# Shaping a nanobody against a DUF1330 domain-containing protein

An aspartate on a helix of the target, a DUF1330 domain-containing protein, pairs with two arginines of the starting nanobody. Elsewhere in the site, leucines and aromatic residues form a hydrophobic patch. Every structure and outcome here is a computed prediction, and none has been measured.

Target sequence: MPLTFLLIARLPEGGAEAFDAYEDAVLPLLAEYGGRLERRVRSLDNRTEAHLVGFPGEQEFEAYRNDPRRAEHAHLLDRSGAAVELLPVRDLTSRNPPSGR

Starting nanobody: QVQLVESGGGLVQAGGSLRLSCAASGSTFSIDRMGWYRQAPGKQRDFLAVITSGGITYYADSVKGRFTISRDNAKNTAYLQMNSLKVEDTAVYYCAARDADSFGILYWGQGTQVTVSS

Computed backbone of the complex, before any changes:
């Protein structure tokens, strides 16, 4: 059963550089577990970031979560001070886009 | 849910020492990292120190050598020993914790005031 998550990160002032460094190191790992970063947005004030992330199933999500390469960079996440909320979600826009004919 | 309660704040003279405690309660089995941050009025929240469940520590350069983080995993409690305190250390000190989920769910305490007088 595929999984989709909404991740919301709240960044304290001055935390974005360390958070960006963390994300640069760990987001590329998603693909190794069949994960997909479907959307990534940052608020204009640089204090909130949101991800829409998909995984093929729970086993792939758990493997990504426990990847030791993420642990190797976790000090960057600590330095950023980011507060993170992770919500399992379902896609309400499942209809195919209209044909361009 | 995890609740964090700080204690040990107060008024201290410059050059003095203070020890902060942060007790975690609730669903604490997943907590991997505990850390300390501080915020003075009108300033950004600063990272100070973090300790992993395995005892590995990281410090901000501004406090390295003066502050020591430690933890008691059996009590789910982190400590911050602050020595050689300076007036610029005056701030609200916050405990923070992250579970083992590598997406970084971060819990905050309500904060404890530390005031260093000259």
């Amino acid at each position: 059963m595929p999984l989709t998550f909404l991740l919301i990160a709240r960044l304290p002032e001055g935390g974005a550089e360390a958070f960006d460094a963390y994300e640069d190191a760990v987001l590329p790992l998603l693909a190794e577990y069949g994960g997909r970063l479907e959307r990534r947005v940052r608020s204009l004030d640089n204090r909130t970031e949101a991800h829409l992330v998909g995984f093929p199933g729970e086993q792939e999500f758990e493997a990504y979560r426990n990847d030791p390469r993420r642990a190797e960079h976790a000090h960057l996440l600590d330095r950023s001070g980011a507060a993170v909320e992770l919500l399992p979600v379902r896609d309400l826009t499942s209809r195919n886009p209209p044909s361009g004919r | 849910q995890v609740q964090l309660v700080e204690s040990g704040g107060g008024l201290v003279q410059a050059g003095g020492s203070l020890r902060l405690s942060c007790a975690a309660s609730g669903s604490t089995f997943s907590i991997d990292r505990m850390g300390w941050y501080r915020q003075a009025p009108g300033k950004q929240r600063d990272f100070l120190a973090v300790i992993t469940s395995g005892g590995i520590t990281y410090y901000a350069d501004s406090v390295k050598g003066r502050f020591t983080i430690s933890r008691d995993n059996a009590k789910n409690t982190a400590y911050l020993q602050m020595n050689s305190l300076k007036v610029e250390d005056t701030a609200v000190y916050y405990c923070a914790a992250r579970d083992a989920d590598s997406f970084g769910i971060l819990y905050w305490g309500q904060g404890t005031q530390v005031t260093v007088s000259s």

Numbering is sequential along each chain and follows no antibody scheme. Swaps are always in the binder, and target residues are labelled as such. Each variant is made from and compared with the reference, the best design so far.

## Variant 1

The swaps are arginine 33 to tyrosine, tyrosine 58 to arginine, serine 102 to glycine and glycine 104 to arginine. Arg33 in CDR1 forms a salt bridge with target Asp78, and Tyr58 in CDR2 rests against target His75. In CDR3, Ser102 hydrogen-bonds to target Tyr22 and Arg70, while Gly104 grazes the surface.

This variant is predicted to bind more weakly. It cannot be placed reliably on the target, so blaming the loss of the salt bridge is only an inference.

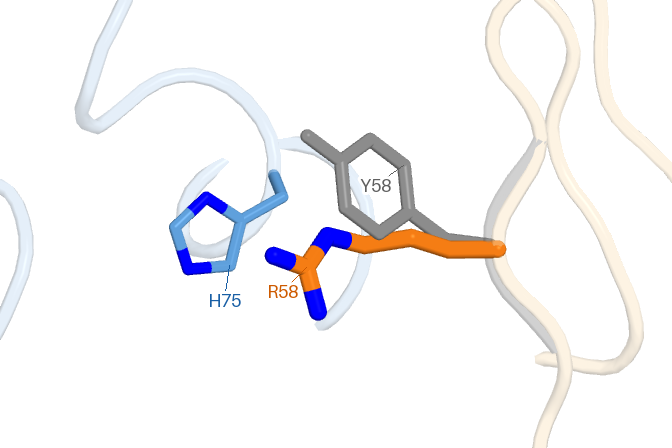
Tyrosine 58 to arginine is overlaid on the reference pose near target His75, with the old side chain gray, the new one orange and the target blue. Each close-up shows one of several predicted models, with close polar atoms joined by dashes; a bond that most other predictions lack is treated as absent in the text.

## Variant 2

CDR3 takes four swaps: arginine 98 to valine, serine 102 to arginine, phenylalanine 103 to isoleucine and isoleucine 105 to valine. Arg98 supplies the other salt bridge to target Asp78, and Phe103 nestles among target Leu7, Phe61, Tyr64 and Leu86. Ser102 bonds to target Arg70, and Ile105 brushes target Val84.

The result scores below the reference, with no dependable pose. Losing a charge pair and an aromatic ring could each contribute.

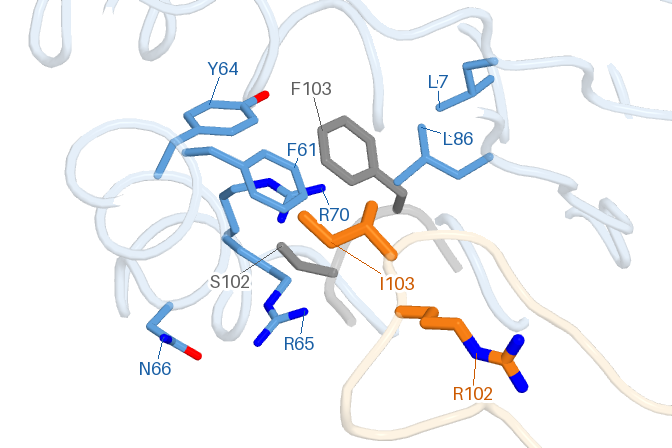
Phenylalanine 103 to isoleucine and serine 102 to arginine are overlaid near target Phe61, Tyr64 and Arg70.

## Variant 3

The swaps are valine 50 to histidine, aspartate 101 to isoleucine and leucine 106 to tyrosine. The old residues lie against target Asp78, Arg65 and Ala83, respectively.

The combination is predicted to be damaging. Its contacts are uncertain, though histidine may fit poorly in the space valine occupies in CDR2.

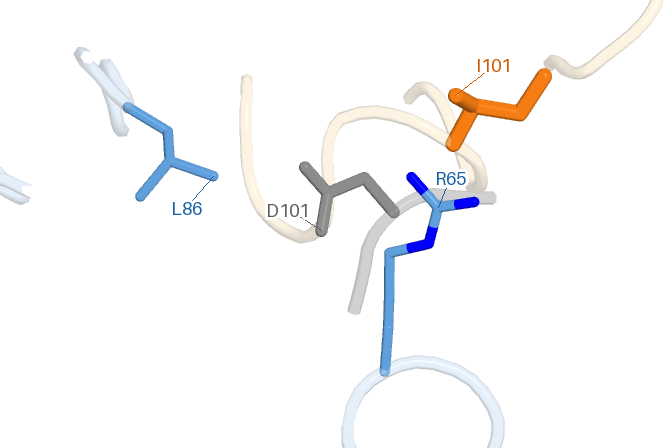
Aspartate 101 to isoleucine is overlaid near target Arg65 and Leu86.

## Variant 4

The only swap is arginine 98 to serine. Besides pairing with target Asp78, Arg98 leans on target Leu77.

Binding is predicted to be weaker, and no clear pose emerges. This isolates position 98: short, neutral serine probably replaces neither arginine's reach nor its charge.

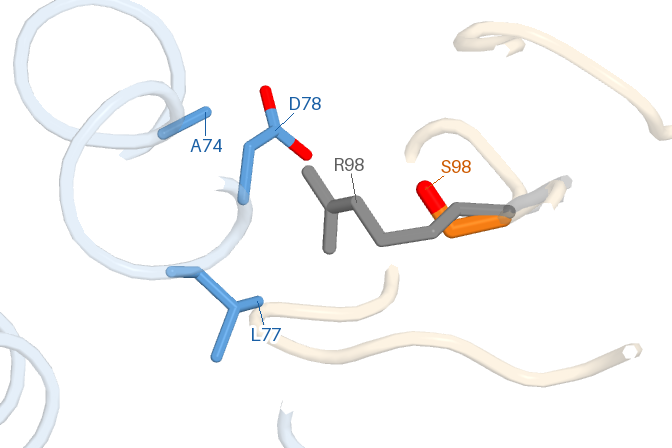
Arginine 98 to serine is overlaid near target Leu77 and Asp78.

## Variant 5

This variant combines arginine 33 to lysine, arginine 98 to valine and aspartate 101 to methionine. Both arginines engage target Asp78, and Asp101 touches target Arg65.

It scores below the reference, its placement unresolved. Lysine keeps a positive charge, so losing Arg98 is a likelier cause.

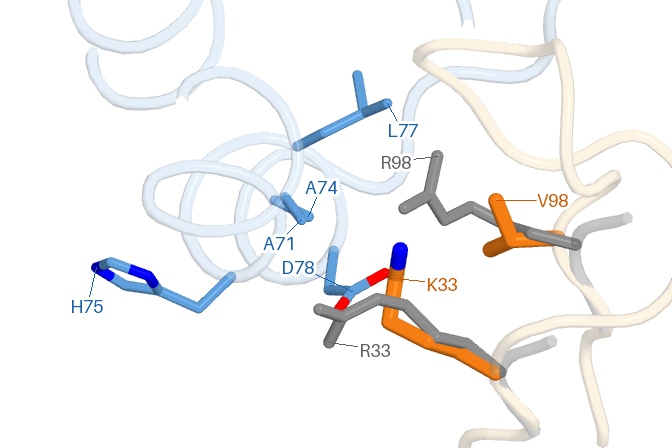
Arginine 33 to lysine and arginine 98 to valine are overlaid near target Ala74, Leu77 and Asp78.

## Variant 6

The swaps are tyrosine 58 to asparagine, serine 102 to methionine, glycine 104 to tyrosine and leucine 106 to tryptophan. The old residues meet target His75, Arg70, Val84 (lightly) and Ala83, respectively.

Together they are predicted to be damaging. No trustworthy pose results, but three larger side chains may crowd CDR3.

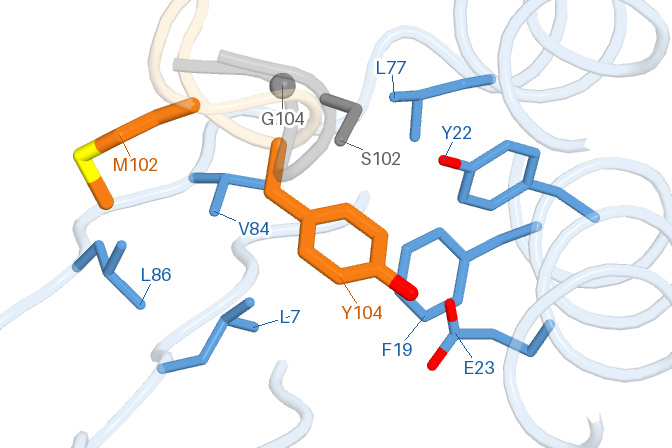
Serine 102 to methionine and glycine 104 to tyrosine are overlaid near target Tyr22, Leu77 and Val84.

## Variant 7

The swaps are aspartate 32 to asparagine, alanine 100 to glycine and serine 102 to valine. Only Ser102 has steady contacts, including its hydrogen bonds to target Tyr22 and Arg70.

This variant is predicted to bind more tightly and becomes the reference. Val102 merely skims target Tyr22, Arg70, Leu77 and Val84, and binder Arg33 loses its contact with target Ala74. These changes do not explain the gain.

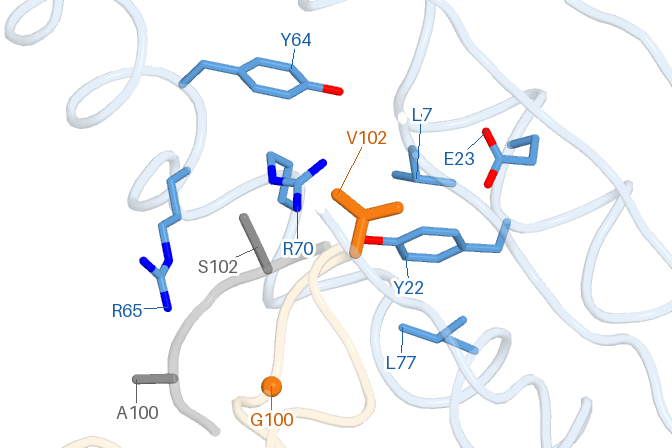
Serine 102 to valine and alanine 100 to glycine appear with target Tyr22, Arg65 and Arg70.

## Variant 8

Here come arginine 98 to phenylalanine, aspartate 101 to alanine and valine 102 to serine. Arg98 pairs with target Asp78 and Asp101 now with target Arg65, while Val102 makes only light contact.

The variant scores far below the reference and has no reliable pose. Removing two salt bridges is a plausible reason.

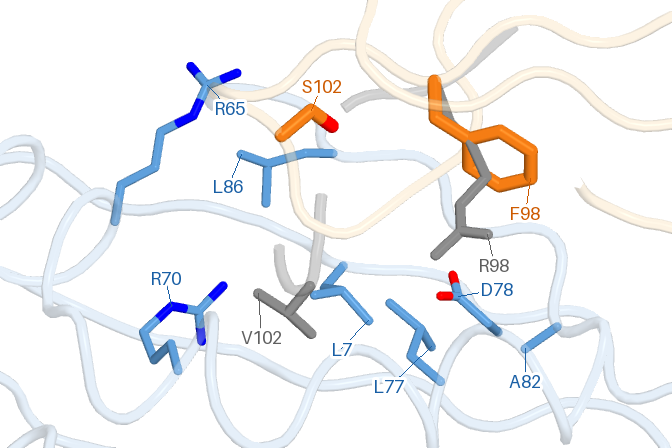
Valine 102 to serine and arginine 98 to phenylalanine are overlaid near target Arg70, Leu77 and Asp78.

## Variant 9

The single swap is valine 50 to threonine. Val50 sits against target Asp78.

This variant is predicted to bind far more weakly, and its placement is uncertain. Threonine has nearly valine's shape but trades a methyl for a hydroxyl, which suggests that this spot prefers a nonpolar group.

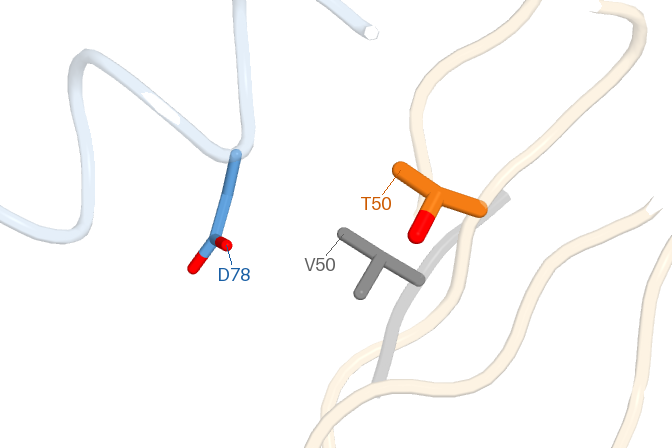
Valine 50 to threonine appears beside target Asp78.

## Variant 10

The swap is aspartate 99 to tyrosine, in CDR3. Asp99 forms a salt bridge with target Arg65.

The change is predicted to be damaging. Tyr99 finds no steady partner and the pose shifts: Val102 meets target Ala74, while Phe103 leaves target Leu86 and gains target Tyr22 and Leu77. The cost may come from this rearrangement, the lost charge pair or both.

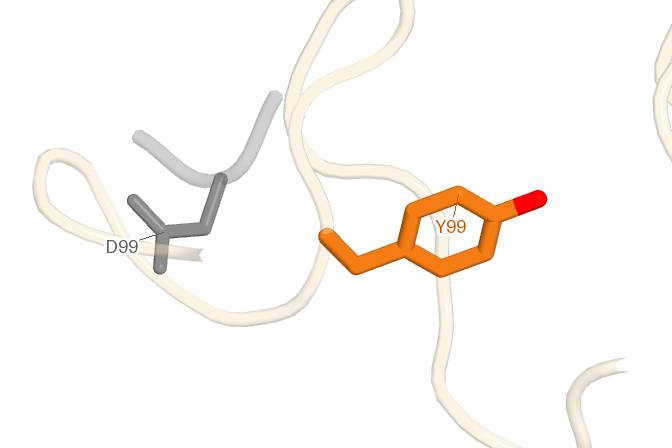
Aspartate 99 to tyrosine is shown with the old binder laid onto the new pose and no target residue close enough to draw.

## Variant 11

The swaps are arginine 98 to phenylalanine, aspartate 99 to glycine and valine 102 to glycine. Arg98 and Asp99 pair with target Asp78 and Arg65, respectively, and Val102 skims the surface.

Predicted binding is far weaker, without a credible pose. Given variant 4, losing Arg98 is the leading suspect.

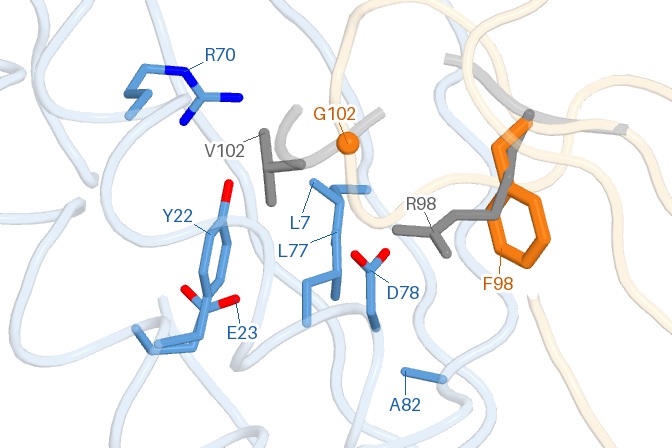
Valine 102 to glycine and arginine 98 to phenylalanine are overlaid near target Tyr22, Leu77 and Asp78.

## Variant 12

The lone swap is leucine 106 to threonine, late in CDR3. In the current reference, Leu106 has no lasting target contact.

The variant scores above the reference and replaces it. Thr106 hydrogen-bonds to the backbone of target Val84 through both its own backbone and its side chain, probably fastening the loop to that strand.

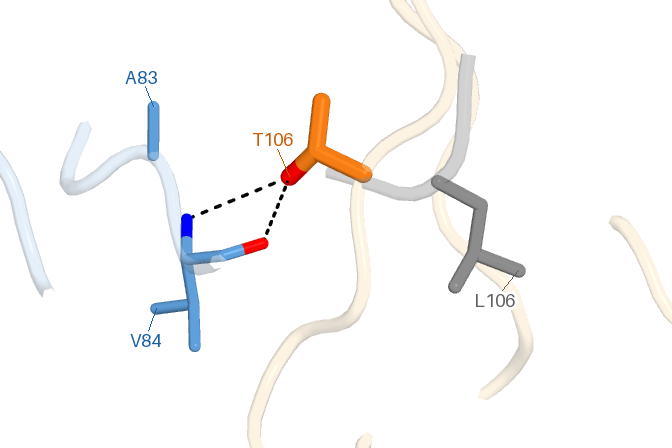
Leucine 106 to threonine appears beside target Ala83 and Val84.

## Variant 13

The swaps are valine 50 to alanine, aspartate 101 to valine, phenylalanine 103 to tyrosine and glycine 104 to glutamate. Val50 touches target Asp78, Asp101 now meets target Ala71, Phe103 occupies the hydrophobic patch, and Gly104 grazes target Val84.

The set is predicted to be severely damaging. Its pose is unresolved, but new polar groups near the patch or a smaller residue 50 could be responsible.

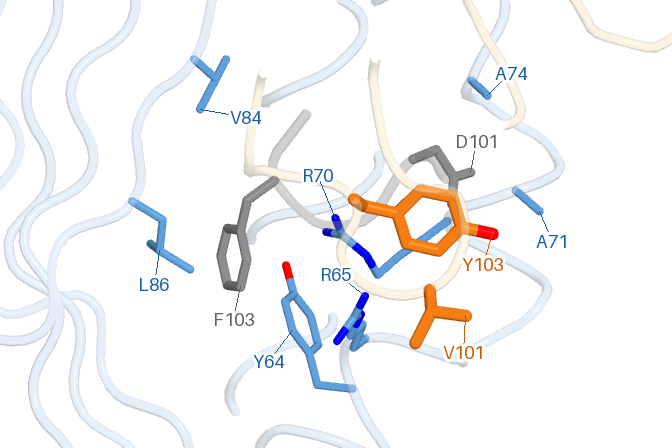
Phenylalanine 103 to tyrosine and aspartate 101 to valine are overlaid near target Tyr64, Ala71 and Leu86.

## Variant 14

This variant carries threonine 52 to tyrosine, arginine 98 to serine, phenylalanine 103 to glycine and isoleucine 105 to valine. Thr52 in CDR2 brushes target Asp78, Arg98 pairs with it, and Phe103 and Ile105 both contact target Leu86.

It scores far below the reference and cannot be positioned reliably. It probably loses its hold on both the aspartate and the hydrophobic patch.

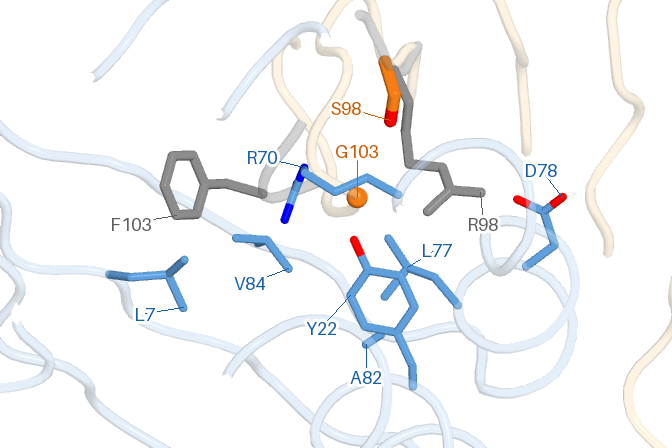
Phenylalanine 103 to glycine and arginine 98 to serine are overlaid near target Leu7, Leu77 and Asp78.

## Variant 15

The only swap is aspartate 101 to glutamate. Asp101 rests against target Ala71.

The variant is predicted to bind far more weakly, with no settled pose. Because the charge is unchanged, the extra methylene may misplace the carboxylate or disturb the loop.

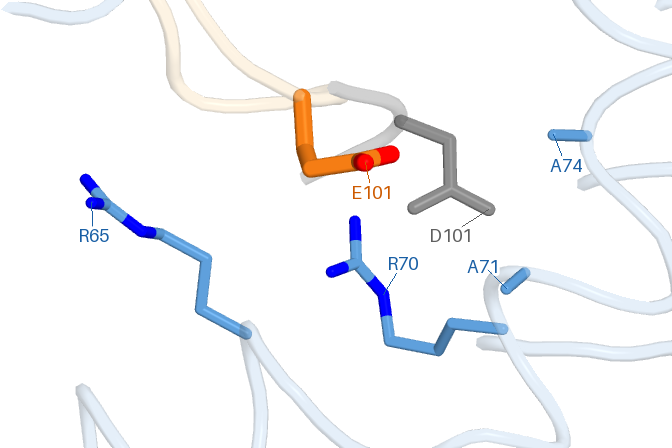
Aspartate 101 to glutamate appears with target Arg65, Arg70 and Ala71.

## Variant 16

The swaps are phenylalanine 29 to serine, aspartate 99 to glycine, valine 102 to glycine and threonine 106 to serine. Phe29 in CDR1 has no steady contact, Asp99 and Val102 engage target Arg65, and Thr106 bonds to target Val84.

The combination is predicted to be advantageous and becomes the reference. Ser29 and Gly99 make no steady contacts, Gly102 makes only glancing ones, and Ser106 keeps the side-chain bond to target Val84. Asp101 regains its salt bridge with target Arg65, perhaps helped by a more flexible loop, though no single swap can be credited. Both glycines also appear in variant 11, which again points to Arg98 as the likely loss there.

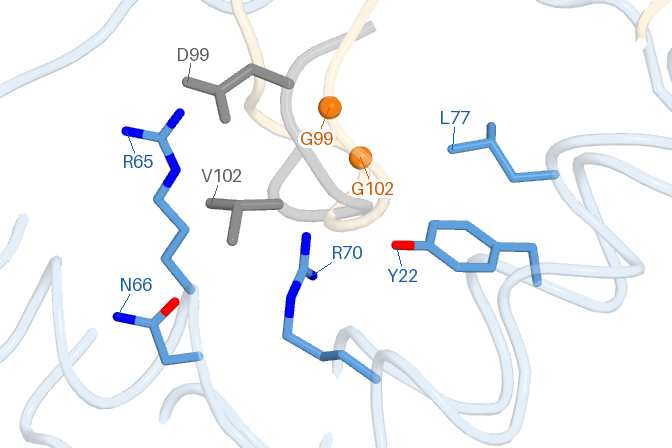
Valine 102 to glycine and aspartate 99 to glycine appear with target Tyr22, Arg65 and Arg70.

## What the target wants

Variant 16 is the best design overall and scores far above the start, although its predicted interface is only moderately confident. It carries Asn32 and Gly100 from variant 7, along with Ser29, Gly99, Gly102 and Ser106.

Final nanobody: QVQLVESGGGLVQAGGSLRLSCAASGSTSSINRMGWYRQAPGKQRDFLAVITSGGITYYADSVKGRFTISRDNAKNTAYLQMNSLKVEDTAVYYCAARGGDGFGISYWGQGTQVTVSS

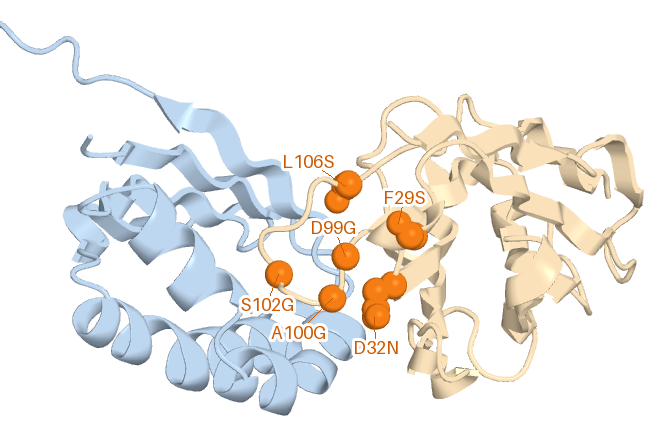
The final complex shows the target in pale blue and the binder in pale orange, with side chains that differ from the start as orange spheres.

The predictions favor surrounding target Asp78 with the long, positive Arg98 and the nonpolar Val50. Arg33 and Tyr58 join them, and the aromatic Phe103 covers the hydrophobic patch, though none of these three is tested alone. The predictions also favor a short acidic side chain at binder position 101, facing target Arg65, and a small hydroxyl-bearing one at 106, facing the backbone of target Val84. Glycine appears tolerated at binder positions 99, 100 and 102.

They disfavor replacing Arg98, putting tyrosine at 99 and, less certainly, adding bulk at 104. Even conservative swaps deserve caution, since threonine at 50 and glutamate at 101 each bring a large predicted loss.